A phenylalanine ends the chain of the target, a bacterial acylphosphatase, and the starting nanobody was modelled around its ring. All structures and binding outcomes below came from prediction, not experiment.

Target: MMKKISIQVFGRVQGVGFRYFVQEQAVRLGINGEVRNESDGTVLIHAQASADAMVKFISLVEKGPSFSRVSHLVKQDLQNDIEYTDFQITF

Starting binder: QVQLQESGGGLVEAGGSLRLSCLGSGLTSVLQAMGWFRQAPGKEREFVASINLGTGRTNYADSVKGRFTISRDNAKNTVYLQMSSLKPEDTAVYYCAGARIFPNDVWGQGTQVTVSS

Predicted structure:
């Protein structure tokens, strides 16, 4: 069963290569979706994956790249009409 | 280096139309998406529209859906914002932005759009 979720990432997460890190991990795990910087300083991820892949992905997002500091995540079920076929950095 | 330059801003009557252009120059292959943001005096910058440069998929703020269209020129690193049915509340400085991998997004200097009633 494919899951589609929104993950909002709080902390020191912009300007530290976070979106690239997320994109690389998503590609390795076969996760589709998108990632963007938000004006409030957070990083927003829309991810579409199997439950098993999603658990692994969330763990990697919580760790983040070397110069980041993730304070916490807010996760929500995502309902949109988008069928993600790759993982992109966007707006 | 990547640089973005907006053009096409100006004064227009309510109900009118205006097309903004954003020309990307330099190492534009690092951009994965381009978009438009706007900032009215005393307000925070807000998202308007975006286009993914790989897939062509677009996204719009609710406030502009059905009135604004983002598009790109396939042969050039240029993105357009076609604005129709303009309202006084659309008055703002409009910024072009490019989403790149590292270090941060790229921003133009902005172009003023003023919608008179």
């Amino acid at each position: 069963m494919m899951k589609k979720i929104s993950i909002q990432v709080f902390g020191r997460v912009q300007g530290v290569g976070f979106r690239y890190f997320v994109q690389e991990q998503a590609v390795r795990l076969g996760i589709n979706g998108e990632v963007r910087n938000e004006s409030d300083g957070t990083v927003l991820i829309h991810a579409q994956a199997s439950a098993d892949a999603m658990v692994k992905f969330i763990s990697l997002v919580e760790k983040g790249p070397s110069f980041s500091r993730v304070s916490h995540l807010v996760k929500q079920d995502l309902q949109n009409d988008i069928e993600y076929t790759d993982f992109q950095i966007t707006f | 280096q990547v640089q973005l330059q907006e053009s096409g801003g100006g004064l227009v009557e309510a109900g009118g139309s205006l097309r903004l252009s954003c020309l990307g120059s330099g190492l534009t292959s690092v951009l994965q998406a381009m978009g438009w943001f706007r900032q009215a005096p005393g307000k925070e910058r807000e998202f308007v529209a975006s286009i993914n440069l790989g897939t062509g998929r677009t996204n719009y703020a609710d406030s502009v859906k059905g009135r604004f269209t983002i598009s790109r020129d396939n042969a050039k690193n240029t993105v357009y914002l076609q604005m129709s049915s303009l309202k006084p509340e659309d008055t703002a400085v409009y910024y072009c932005a490019g989403a790149r991998i590292f270090p941060n997004d790229v921003w133009g200097q902005g172009t003023q759009v003023t919608v008179s009633s």

The phenylalanine, target F91, lay against binder A33, F37, S50, A97, A99 and D105. Each step made substitutions in the template, the best binder up to that point.

## Step 1: G35R, R57G, R100Y

Binder R57 in CDR2 formed a salt bridge with target E34 and contacted I82, while G35 and R100 grazed target F91 and R19, respectively. The variant ranked worse. It could not be placed reliably, leaving the cause unclear.

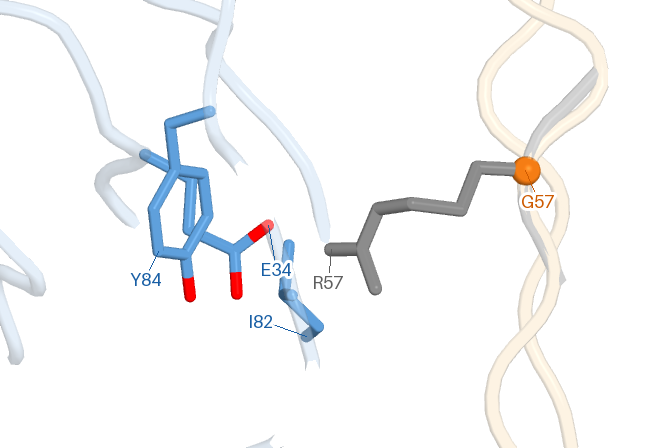
R57G overlaid on the earlier pose, with the old side chain gray, the new orange, and target E34, I82 and Y84 blue. Here and below, any dashes link polar atoms that lie close in one sampled model; some don't hold up in repeat predictions, and the text doesn't count them.

## Step 2: R57K, R100H, F102Y, D105N

Besides positions 57 and 100, this step altered CDR3 residues F102, which lacked a stable contact, and D105, which paired with target R19. The ranking was essentially unchanged, and the template stayed. The binder adopted another pose, with N105 against target F67, the H100 and Y102 backbones bonded to target R69, and K57 near the like charge of target R28.

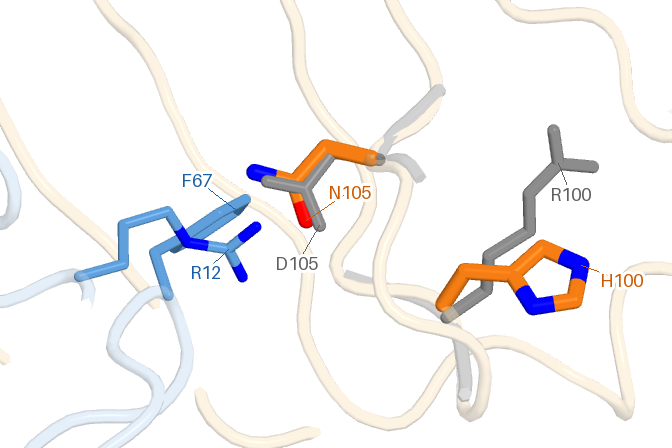
D105N and R100H with target R12 and F67, the old binder overlaid on the new pose.

## Step 3: S29F, M34R, R57K, P103E

Apart from R57, the replaced residues were peripheral: M34 brushed target F91, and S29 and P103 had no regular partner. The calculation disfavored the variant. No dependable pose emerged; position 34 usually faces the nanobody core, where arginine may have fitted poorly.

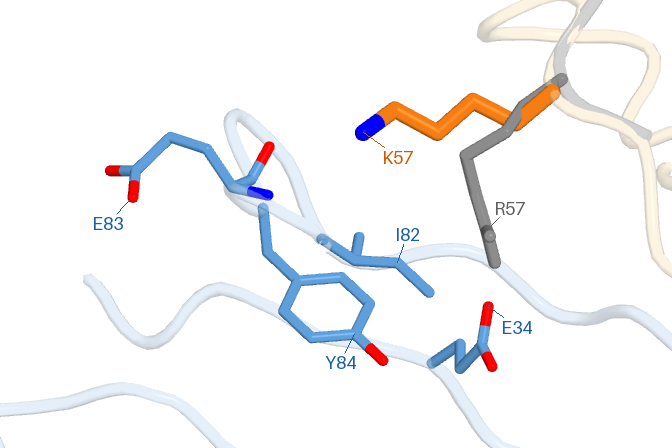
R57K overlaid on the earlier pose near target E34 and I82.

## Step 4: L53F, R57G, A97I, F102Y

R57 paired with target E34 and A97 touched target F91, whereas L53 and F102 made no lasting contact. This combination ranked better and became the template. I97 packed against target F91, Y102 reached target V16, and N52 hydrogen-bonded to target Q88 and I89, although Q32 lost its hydrogen bonds. Fuller hydrophobic packing may have helped, but no substitution was isolated here.

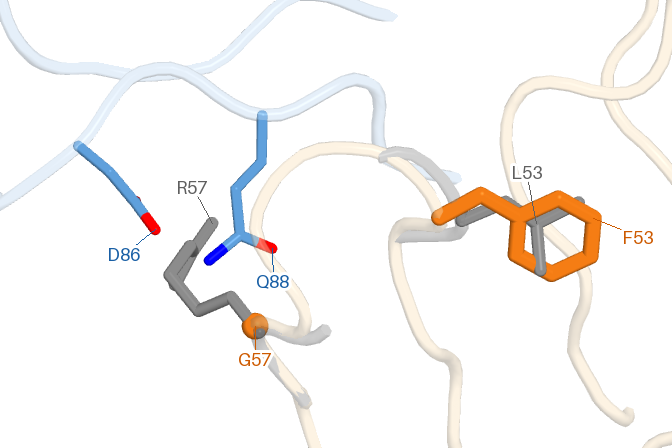
R57G and L53F with target D86 and Q88, the old binder overlaid on the new pose.

## Step 5: A33Y, T55N, I101T, D105T

The original residues contacted target F91, D86, Y20 and R19, respectively. The variant underperformed heavily in silico and had no reliable pose. Crowding of the terminal ring and loss of the D105 salt bridge were both plausible causes.

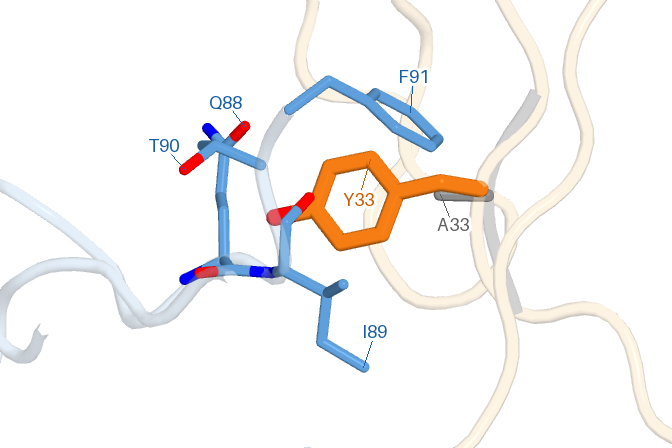
A33Y overlaid on the earlier pose beside target Q88, I89, T90 and F91.

## Step 6: I101N

I101 in CDR3 rested on target Y20. Asparagine ranked worse. It kept that contact and added a backbone hydrogen bond to target G17, but binder N52 lost its bonds to the target strand. A nonpolar side chain probably suited the aromatic neighbor better.

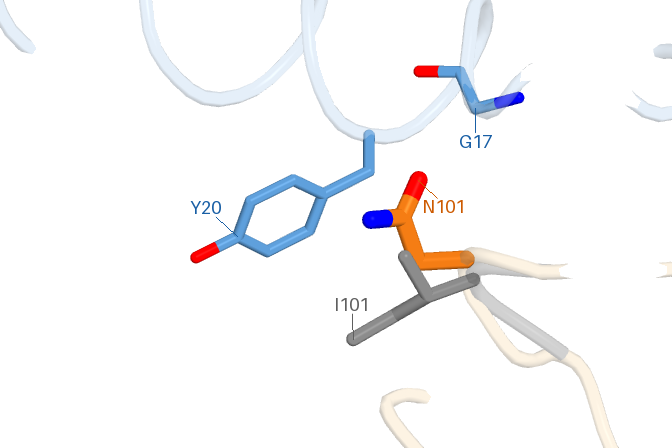
I101N with target G17 and Y20.

## Step 7: P103D

P103 in CDR3 skimmed target G15 and R19. Aspartate was favored by the calculation and carried forward. Its own contacts remained marginal, but binder N52 gained a hydrogen bond to target Q23, and D105 packed on target F91. A freer backbone or negative charge near target R19 may have contributed.

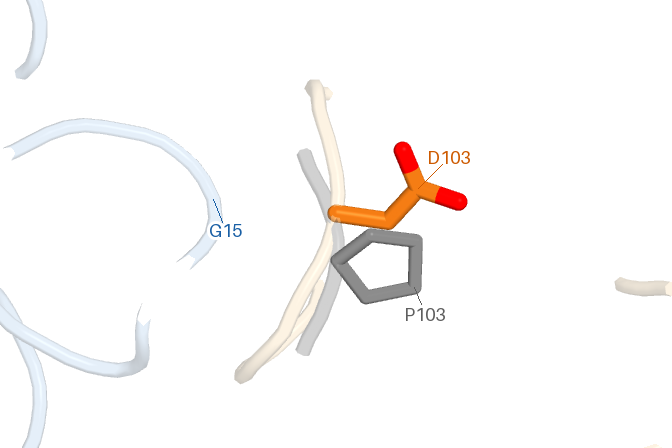
P103D near target G15.

## Step 8: G57R, T58N, G98D, D103S

All made only glancing contact: G57 and T58 near target Q88, G98 near target F91, and D103 near target R19. The result ranked far worse. R57 formed a salt bridge with target D86, while N52 lost its bond to target Q23. Placing a carboxylate beside the hydrophobic ring may have added a penalty.

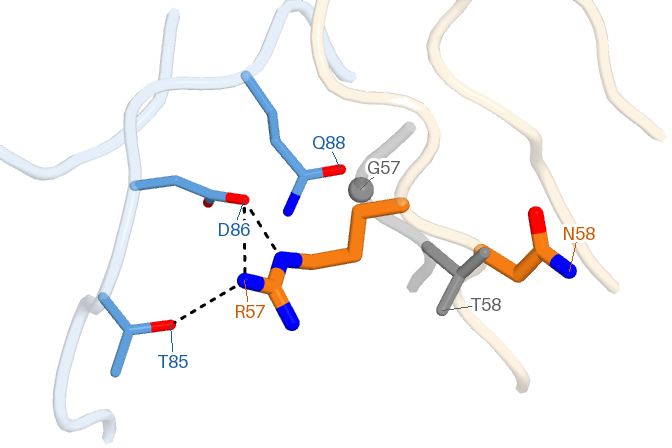
G57R and T58N with target T85, D86 and Q88.

## Step 9: S50K, G57N, G98E

S50 lay against target F91, while both glycines sat at the margin of contact. The calculation strongly disfavored this set. Although K50 paired with target E34, N52 lost its hold on target Q23 and I89. Burying charge near target F91 possibly cost more than the salt bridge returned.

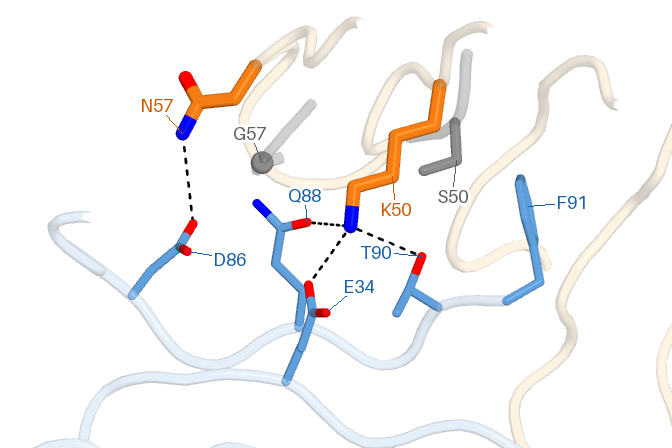
S50K and G57N with target E34, D86, Q88, T90 and F91.

## Step 10: G57R

G57, lightly touching target D86 and Q88, reverted to arginine alone. The reversion underperformed in silico. Despite a salt bridge to target D86, the bonds from N52 to target Q23 and from I101 to target G17 disappeared. Glycine apparently let the binder seat better.

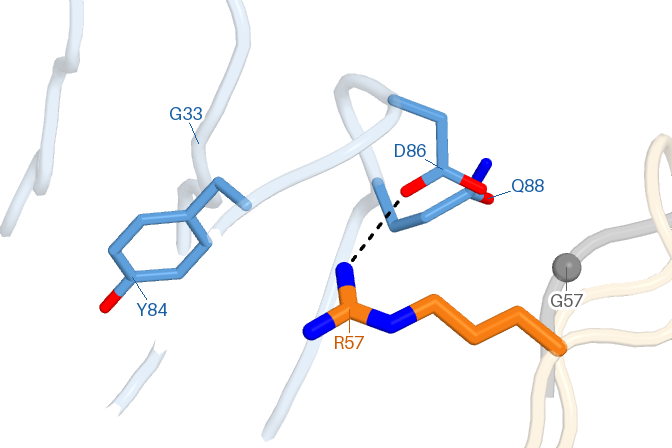
G57R with target Y84, D86 and Q88.

## Step 11: N52Q, T55Y, N104Q

N52 hydrogen-bonded to target Q23, Q88 and I89, T55 lay loosely nearby, and N104 grazed target Q14. The variant ranked level with the template, which was retained. Y55 packed on target V27 and F87, and Q104 bonded to target Q14, but Q52 lacked the bond to target Q88. Gains and losses may have cancelled.

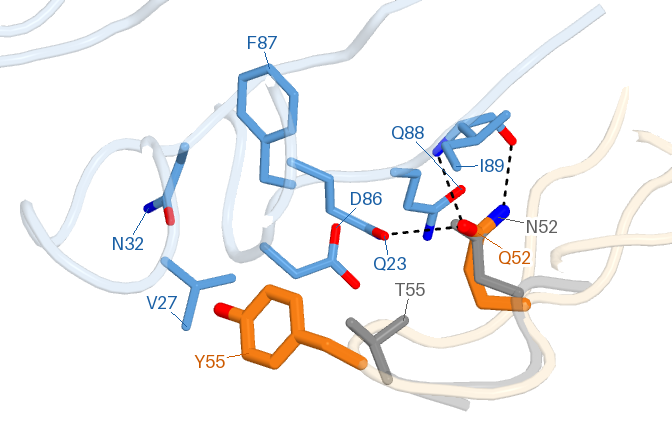
N52Q and T55Y with target Q23, V27, F87, Q88 and I89.

## Step 12: N52S, G57H, N59L, D103Q

N52 and N59 both hydrogen-bonded to target Q88, whereas G57 and D103 made little contact. These substitutions ranked worse. S52 still reached target Q88 but no longer Q23 or I89, suggesting that serine was too short to bridge helix and strand.

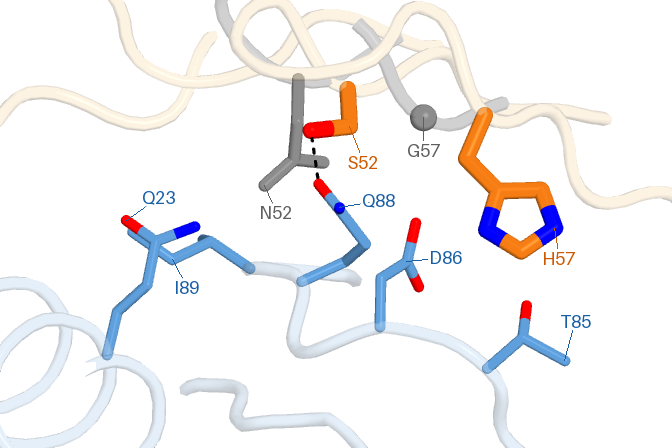
N52S and G57H with target Q23, D86, Q88 and I89.

## Step 13: I97A

I97, packed against target F91 at the base of CDR3, reverted to alanine. This single substitution ranked far worse and left no trustworthy pose. The larger aliphatic side chain probably filled space beside the ring that this template needed filled.

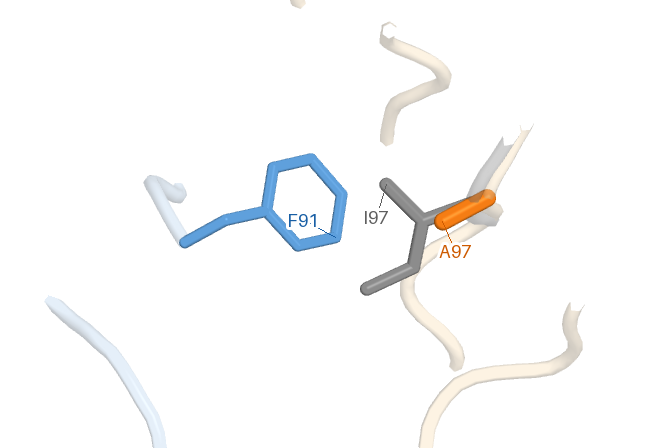
I97A overlaid on the earlier pose beside target F91.

## Step 14: A99V

A99 in CDR3 also contacted target F91. Valine was disfavored by the calculation. It additionally reached target I89, but binder A33 left the ring, and N52 and R100 lost hydrogen bonds. The extra bulk may have wedged the partners apart.

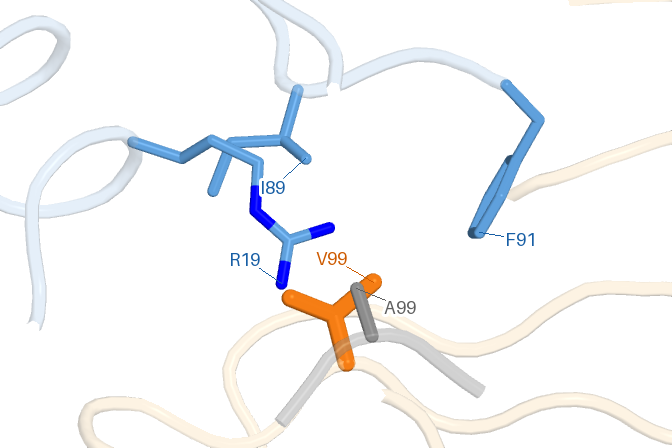
A99V with target R19, I89 and F91.

## Step 15: S50N, G54R, T55N

Within CDR2, S50 touched target F91, G54 had no steady partner, and T55 brushed target D86 and its surroundings. The variant outperformed the template in silico and replaced it. N50 kept the ring contact and bonded to target Q88, N55 bonded to target D86, and R54 lay along target Q23 and V27, forming a salt bridge with E24. Any of these added interactions could have contributed.

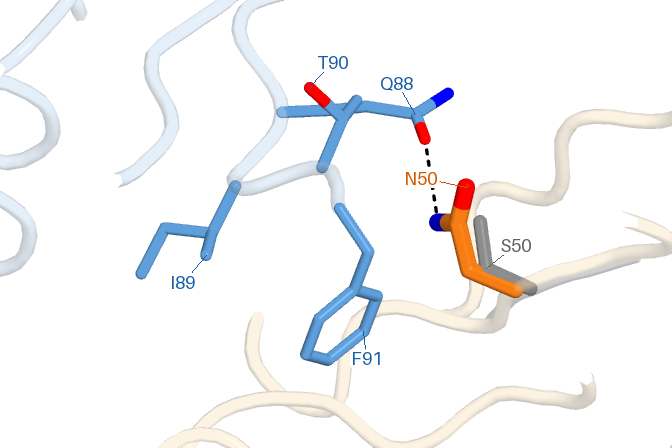
S50N with target Q88, I89, T90 and F91.

## Step 16: M34I, N59T, D105F

D105 paired with target R19 and touched F91; M34 and N59 only skirted the target's terminal residues. The variant ranked far worse, and its placement was uncertain. Removing the salt bridge was a plausible cause, though untested alone, and D105N had been tolerated in the different pose of step 2.

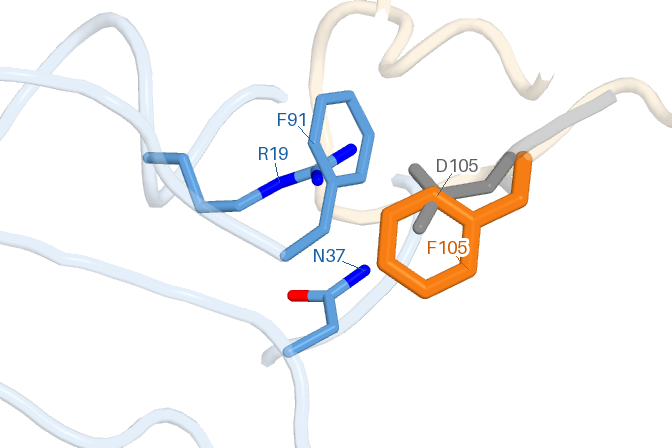
D105F overlaid on the earlier pose near target R19, N37 and F91.

## Step 17: Q32Y, G35M, I97W

Q32 in CDR1 lay on target Y20 and I89, while G35 grazed target F91 and I97 packed against it. The calculation disfavored these enlargements by a wide margin. With no reliable pose to inspect, overfilling of the pocket remained a conjecture.

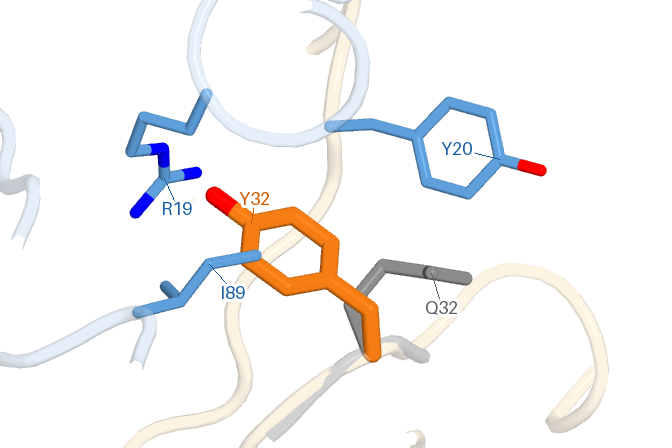
Q32Y overlaid on the earlier pose near target R19, Y20 and I89.

## The resulting design

The best design, from step 15, ranked far better than the start and had a confidently predicted interface. It carried S50N, L53F, G54R, T55N, R57G, A97I, F102Y and P103D.

Final binder: QVQLQESGGGLVEAGGSLRLSCLGSGLTSVLQAMGWFRQAPGKEREFVANINFRNGGTNYADSVKGRFTISRDNAKNTVYLQMSSLKPEDTAVYYCIGARIYDNDVWGQGTQVTVSS

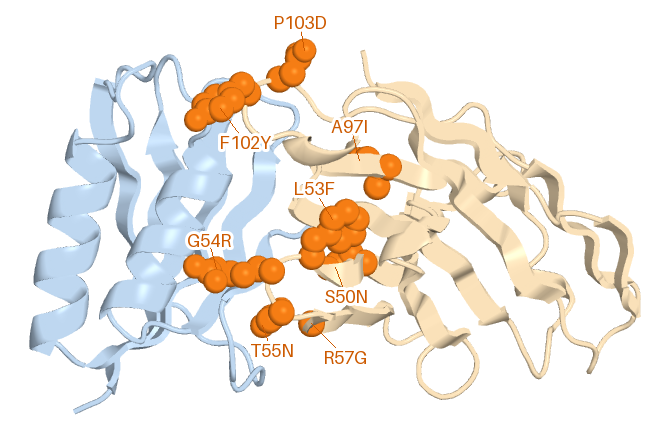
The final complex, with the target pale blue, the binder pale orange and substituted side chains as orange spheres.

The predictions favored a snug, largely nonpolar pocket for target F91, lined by binder A33, F37, N50, I97 and A99. Single substitutions supported isoleucine over alanine at 97, alanine over valine at 99, glycine over arginine at 57, aspartate over proline at 103, and isoleucine over asparagine at 101, near target Y20.

Around the pocket, on evidence from combined substitutions, they favored an amide at 52 bridging target Q23 and I89, asparagines at 50 and 55 facing target Q88 and D86, a positive residue at 54 for target E24, and an acid at 105 for target R19. They disfavored variants that brought new charges or large aromatics into the pocket, or that gained a salt bridge at the expense of the hydrogen bonds of binder N52.